Side-chain choices in a minibinder for a Myxococcota protein

The target is a Myxococcota sequence annotated as "protein required for attachment to host cells", possibly a single domain of that protein.

Target sequence: MSMIPTVFVVADQSQAQLYRVGGTKLNPTLEELEQLSHPEAREHLSADSSGHLTMDKSGHSAEEERRFVRELVDRLRKGQSTGEFQRLVIAAPANFVGRLRKHYGSSLSRTVEREIIGDYTRQDSRTLTKRFAKWTN

Starting binder, the first template: SELSREEMPEVIRTLYKIEAARIVLDIAGGEPLRMFRSVNDEGNTVLRIEYEKSTLIVFLSPKGRLLRLIIKW

Modelled complex:
């Protein structure tokens, strides 16, 4: 069980932290691999065609989220193709999980062992390690 | 305890009223094959909904609030 290369992804619409899972099944460890972040905060303000600053929360955020989802899926596909992992565990909000699954394709989708629904991006790795053990056992 | 064939649609319809549950039910897709309801040590309802290729695990408070959702493949 702990011998299968596994990556744990903790994400929301604006960021994702990837971990390599190590240790044993009952006592896993999480090694930080990479963090992907979305420039959503930098683009809360936008100018219309006349130069007026506006807060574009809905349309701009949706396009940015689609771009972030593609970026994350591309990163996961690369990891799968290089043998970085054979199994995925995803912790993310429901709508983000839904969008991820629309972009996975069959090969990557088959690596997903579990999805835990929620936004856990603000939790430290020690807390996440304990939660991961409970969520996967 | 396993729910009857008549009980399952009612539970599913109730879950569809909760946005996160609705999205996850749509991800699982198809018709549920079996459903089990229990109460854990914390007093929360645990629903286990088995599909052909996945299992949904739903945790509800005594008041019916969604506490946790897990999709197992």
């Amino acid at each position: 069980m702990s011998m299968i290369p596994t990556v744990f992804v903790v994400a929301d619409q604006s960021q994702a932290q990837l971990y390599r899972v190590g240790g044993t099944k009952l006592n896993p460890t999480l090694e930080e691999l990479e963090q992907l972040s979305h420039p959503e905060a930098r683009e809360h303000l936008s100018a219309d065609s006349s130069g007026h600053l506006t807060m574009d929360k809905s349309g701009h955020s949706a396009e940015e989220e689609r771009r972030f989802v593609r970026e994350l899926v591309d990163r996961l596909r690369k990891g799968q193709s290089t043998g970085e992992f054979q199994r995925l565990v995803i912790a993310a909000p429901a709508n983000f999980v839904g969008r991820l699954r629309k972009h996975y394709g069959s090969s990557l989708s088959r690596t997903v062992e579990r999805e835990i629904i929620g936004d856990y991006t603000r939790q430290d790795s020690r807390t996440l390690t304990k939660r991961f053990a409970k969520w996967t056992n | 305890s396993e729910l009857s064939r008549e009980e399952m649609p009612e539970v599913i319809r109730t879950l569809y009223k909760i946005e996160a549950a609705r999205i996850v039910l749509d991800i699982a897709g198809g018709e549920p094959l079996r459903m089990f309801r229990s109460v854990n040590d914390e007093g929360n309802t645990v629903l286990r909904i088995e599909y052909e290729k996945s299992t949904l695990i739903v945790f509800l408070s005594p008041k019916g609030r969604l506490l946790r959702l897990i999709i197992k493949w």

All structures and binding effects described here are computed, not measured.

What does I71Y do to the binder's fourth strand?

Result: Predicted affinity decreases sharply. Binder I71 rests against target E115, and their backbones share a hydrogen bond. With tyrosine, the binder cannot be placed reliably, perhaps because the ring is too bulky where the two strands meet. I71 stays.

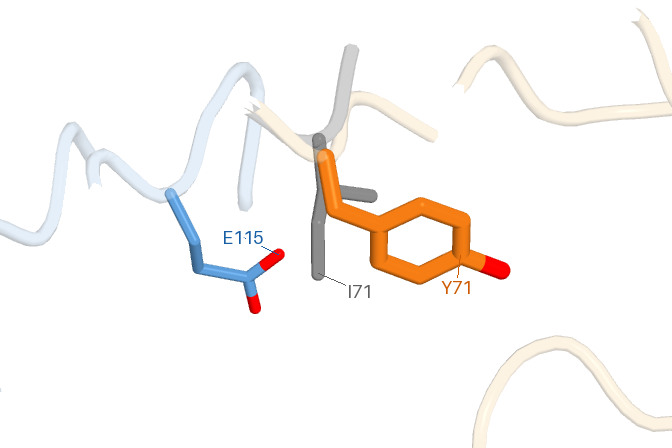
I71Y overlaid on the template's pose near target E115, with the old side chain gray, the new one orange and the target blue. The close-ups each come from a single predicted structure, whose polar contacts are dashed; the text follows the consensus of the predictions, so the two can differ.

How does V24Q + I71K fare?

Result: Predicted affinity decreases, so the template is unchanged. V24, on the binder's second helix, normally meets target I117, while I71 lies against target E115. Lysine could in principle pair with that glutamate, but the candidate's pose is uncertain. Losing hydrophobic packing is a plausible cause, though neither mutation can be blamed alone.

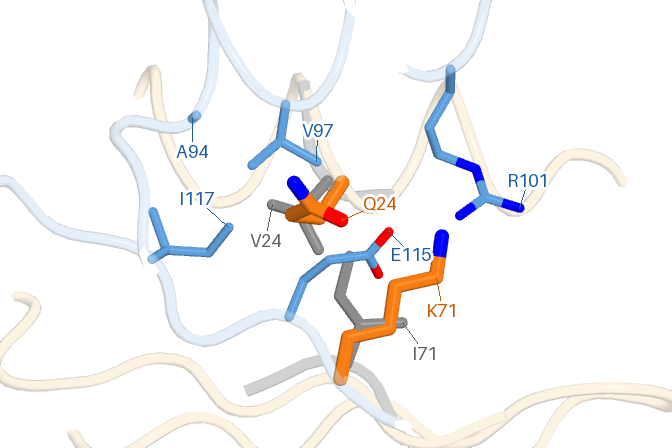
V24Q + I71K overlaid on the template's pose, with target A94, V97, R101, E115 and I117.

What happens with P9K + W73N?

Result: Predicted affinity increases, and this candidate becomes the template. Position 9, in the binder's first helix, has no lasting target contact before or after. At the binder's C-terminus, W73 leans on target R101 and E113 and hydrogen bonds to E115. Asparagine keeps the E115 bond and a backbone pairing with E113, trading the packing for hydrogen bonds to R101 and the backbone of target V112. Binder I23 also loses contact with target N95. The new bonds may explain the gain, but the two mutations are not tested separately.

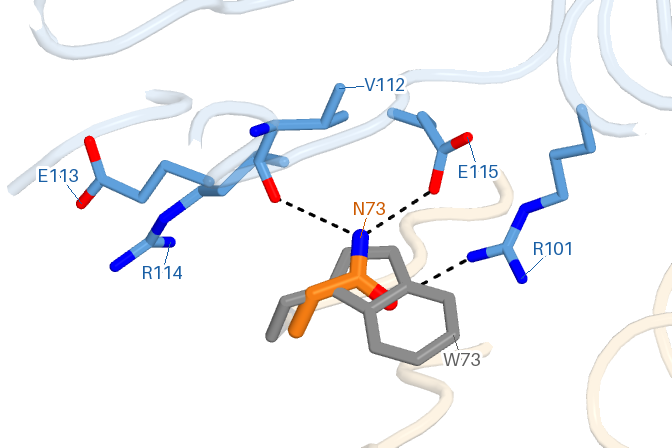
W73N beside target R101, V112, E113, R114 and E115.

What is the effect of I23S, in the second helix?

Result: This candidate's predicted affinity decreases. Binder I23 sits against target A94, whereas the smaller serine only grazes A94 and N95. A new contact between binder I70 and target W135 apparently does not make up the difference, and I23 stays.

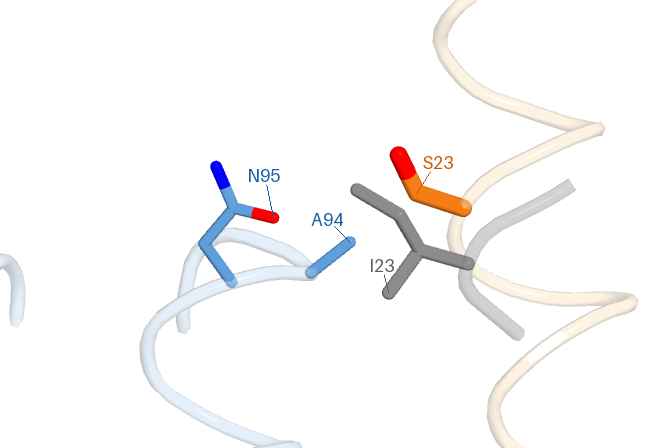
I23S near target A94 and N95.

How does the fourth strand respond to K72N?

Result: There is a large decrease in predicted affinity. Binder K72 lies along target R114 even though both are positively charged. Asparagine removes that repulsion, yet no dependable pose emerges. This suggests that lysine's long carbon chain supplies packing that a short polar side chain cannot.

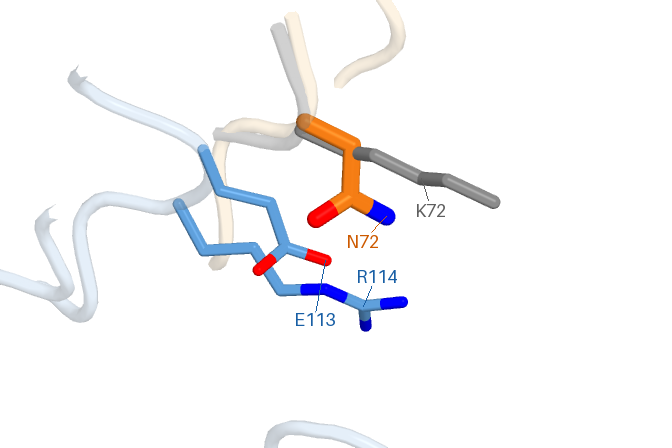
K72N overlaid on the template's pose, with target E113 and R114.

What about I23Q?

Result: Predicted affinity decreases. Glutamine keeps the contact with target A94, binder I27 now reaches A94 too, and binder E42 gains a salt bridge to target K134. These contacts do not explain the loss, but together with I23S it suggests that position 23 prefers a hydrophobic side chain.

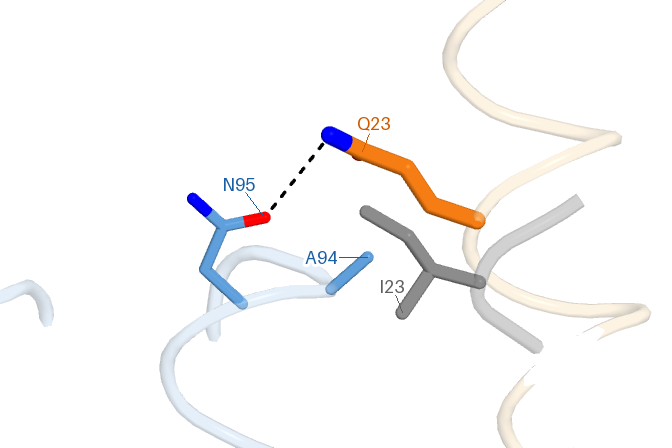
I23Q near target A94 and N95.

What does K72I change?

Result: Predicted affinity increases, and the mutation joins the template. Isoleucine lies against target R114 as lysine does, without bringing a second positive charge. Arginine has a nonpolar stem beneath its charged tip, so it can suit a hydrophobic neighbor. Set beside K72N, this suggests that removing the charge helps when the packing is preserved.

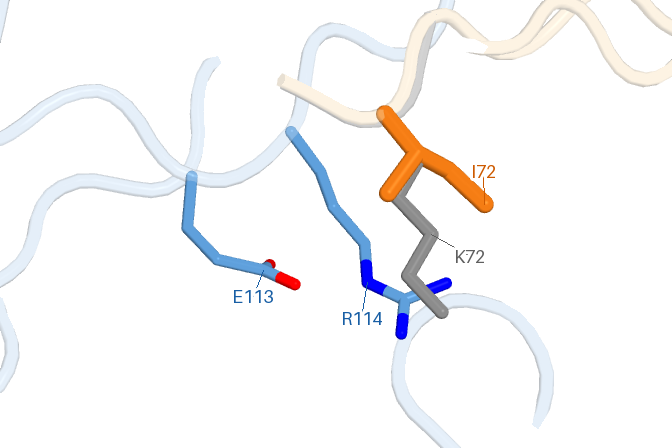
K72I beside target E113 and R114, with the old binder overlaid on the new pose.

How does I72Q + N73E compare?

Result: Predicted affinity decreases steeply, and the binder's placement becomes uncertain. Glutamine puts a polar group where I72 meets target R114. Glutamate replaces the hydrogen-bonding amide of N73 with a negative charge near target E113 and E115. Either mutation could be responsible, and neither is kept.

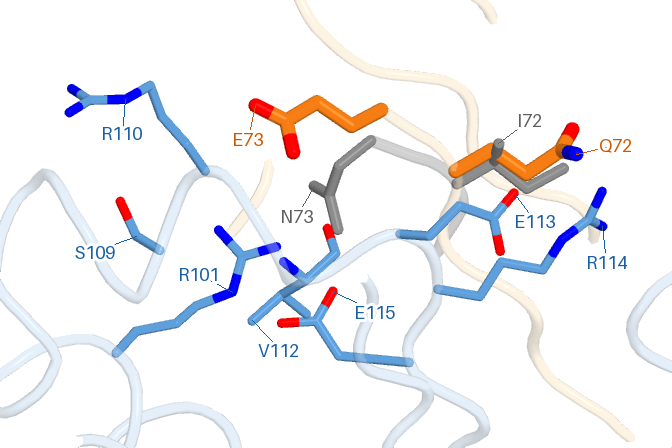
I72Q + N73E overlaid on the template's pose, with target residues including R101, E113, R114 and E115.

What follows from L67P, earlier in the fourth strand?

Result: Predicted affinity decreases greatly. Neither leucine nor proline holds a steady target contact here, so contacts do not explain it. Proline lacks a backbone NH and fits poorly within most sheets, so it may distort the strand that pairs with the target.

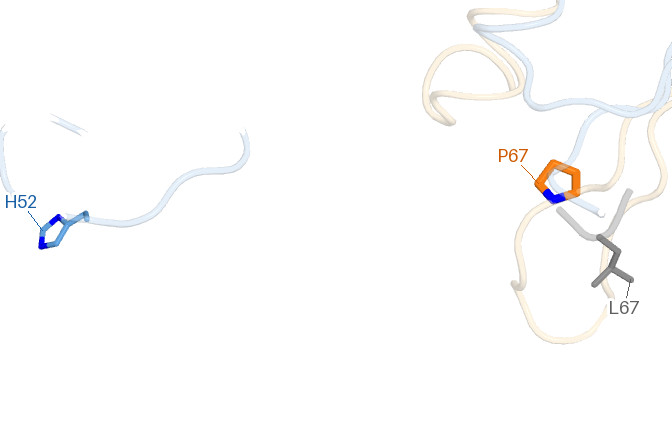
L67P shown with target H52.

How does the second helix respond to A20L?

Result: The candidate shows a large decrease in predicted affinity. Binder A20 just brushes target A94 and I117, and with leucine the complex has no reliable arrangement. Light contact need not mean spare room: the larger side chain may push the helix away from the target.

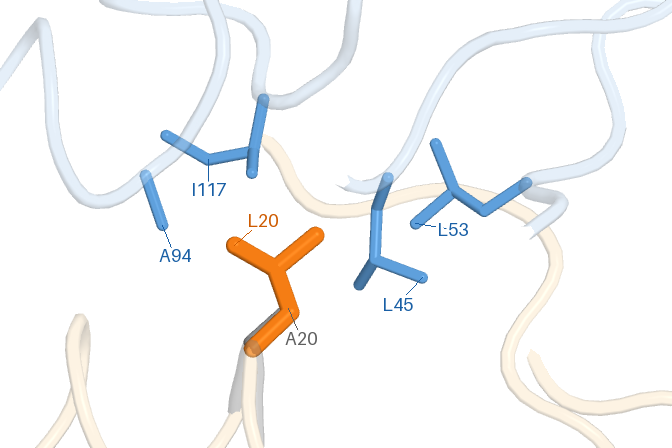
A20L overlaid on the template's pose, with target L45, L53, A94 and I117.

What does E42Q + N73Q do?

Result: Predicted affinity decreases sharply, and the pose is unresolved. In the template, loop residue E42 forms a salt bridge with target K134, which neutral glutamine cannot reproduce. At binder position 73, an extra methylene could move the amide out of line with its target partners R101, V112 and E115. The two effects cannot be separated.

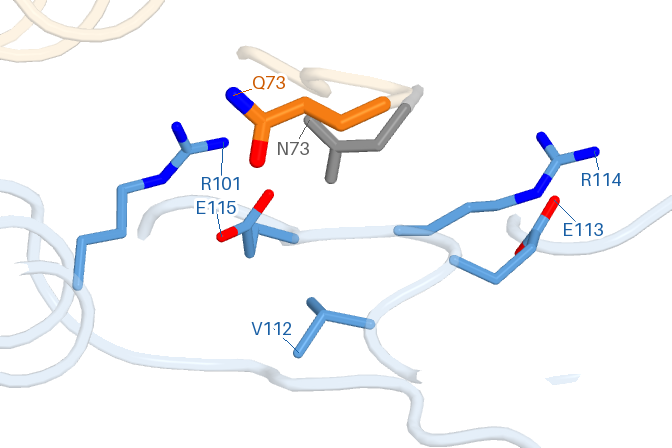
N73Q overlaid on the template's pose, with target R101, V112, E113, R114 and E115.

What happens with I70K, in the fourth strand?

Result: A steep decrease in predicted affinity follows. Binder I70 nestles against target I116 and W135, both hydrophobic. The lysine candidate has no trustworthy pose, plausibly because burying a charge on this patch is costly.

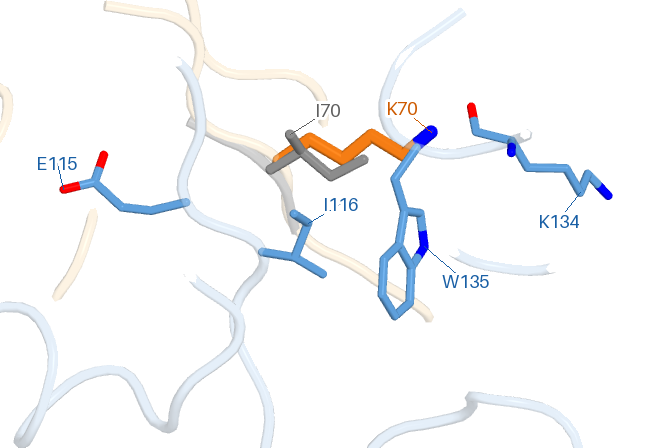
I70K overlaid on the template's pose, with target E115, I116, K134 and W135.

How does V46I, in the second strand, compare?

Result: Predicted affinity is essentially unchanged. Both side chains are branched and hydrophobic, and neither makes a lasting contact with the target. The template keeps V46.

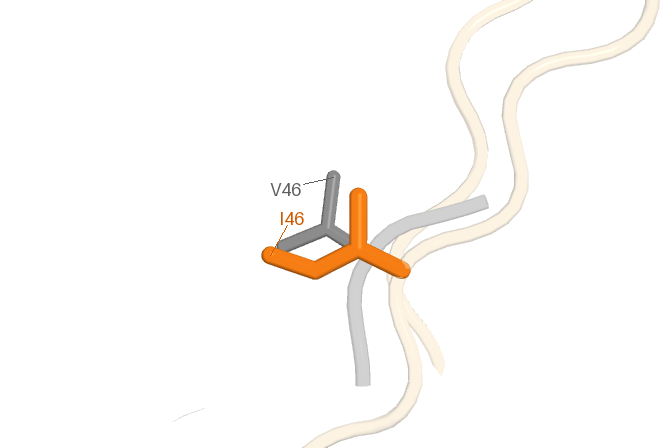
V46I, with no target residue close enough to be drawn.

What about I72D?

Result: Predicted affinity decreases greatly. Aspartate might seem a natural partner for target R114, which I72 rests against, but the binder can no longer be placed with confidence. Like asparagine, it is short and polar, supporting the idea that nonpolar contact matters more here than opposite charge.

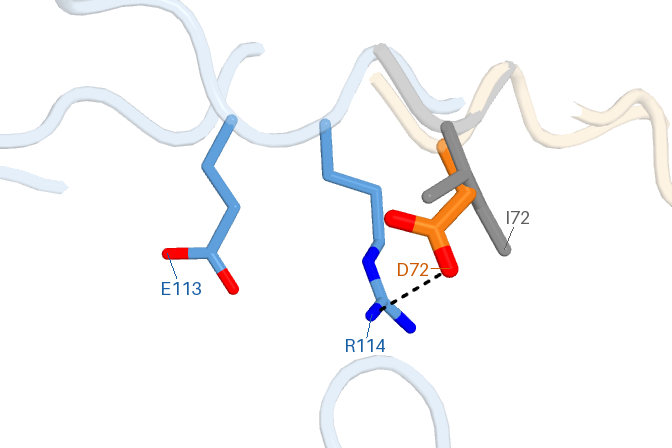
I72D beside target E113 and R114.

What is the effect of E19P, in the second helix?

Result: Predicted affinity decreases by a wide margin, leaving the pose in doubt. Binder E19 has no steady target contact to lose. Proline interrupts helical hydrogen bonding, so it may disturb the helix that presents I23, V24 and I27 to the target.

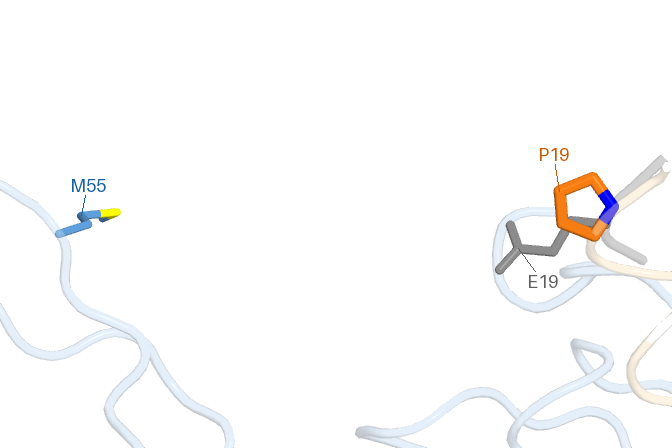
E19P shown with target M55.

What does R68E do in the fourth strand?

Result: Predicted affinity increases greatly, and the mutation is kept. Binder R68 only skims target W135, whereas glutamate forms a hydrogen bond with it. Binder I70 also gains a contact with target R114. A carboxylate is a good acceptor for tryptophan's ring NH, and its negative charge may also suit the neighborhood of target R131.

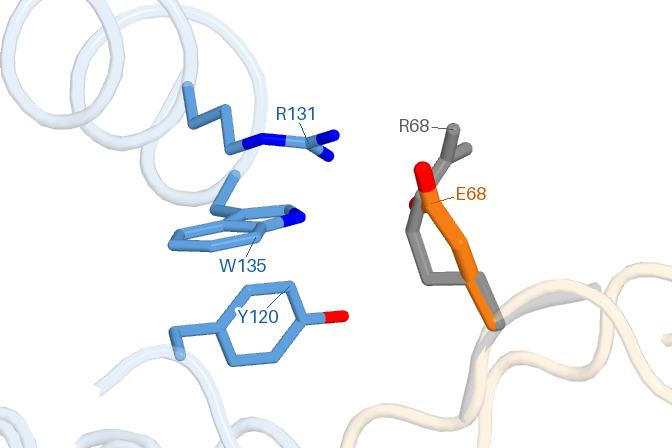
R68E with target Y120, R131 and W135.

The best design overall carries P9K + R68E + K72I + W73N. Its modelled interface is confident, and its predicted affinity is far above that of the starting binder.

Final sequence: SELSREEMKEVIRTLYKIEAARIVLDIAGGEPLRMFRSVNDEGNTVLRIEYEKSTLIVFLSPKGRLLELIIIN

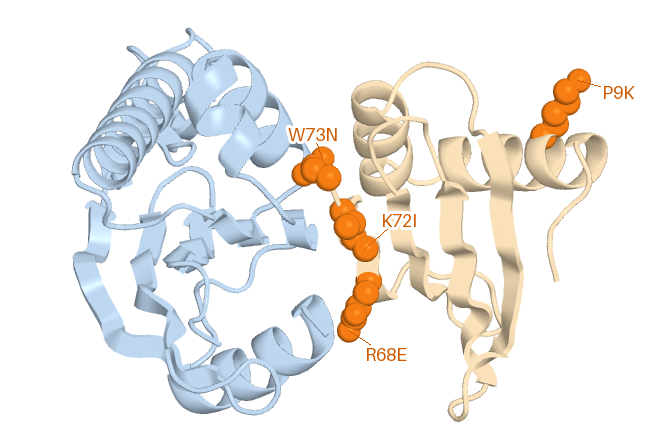
The final complex, with the target pale blue, the binder pale orange and side chains that differ from the start as orange spheres.

The predictions favor a binder that pairs a strand with the target's own, through backbone hydrogen bonds from binder L69, I71 and N73 to target I117, E115 and E113, respectively. That strand does best with branched hydrophobic side chains: I70 against target R114, I116 and W135, I71 against E115, and I72 along R114. Polar residues flank them, with binder E68 bonding to target W135 and N73, favored in combination with P9K, bonding to target R101, V112 and E115. The second helix adds hydrophobic contacts from I23, V24 and I27 to target A94, I117 and R101, respectively.

On the binder, the predictions disfavor extra bulk at positions 20 and 71, polar side chains at 23, a positive charge at 70 and short polar residues at 72. They also argue against proline in the interface helix or strand, even at positions with no steady target contact.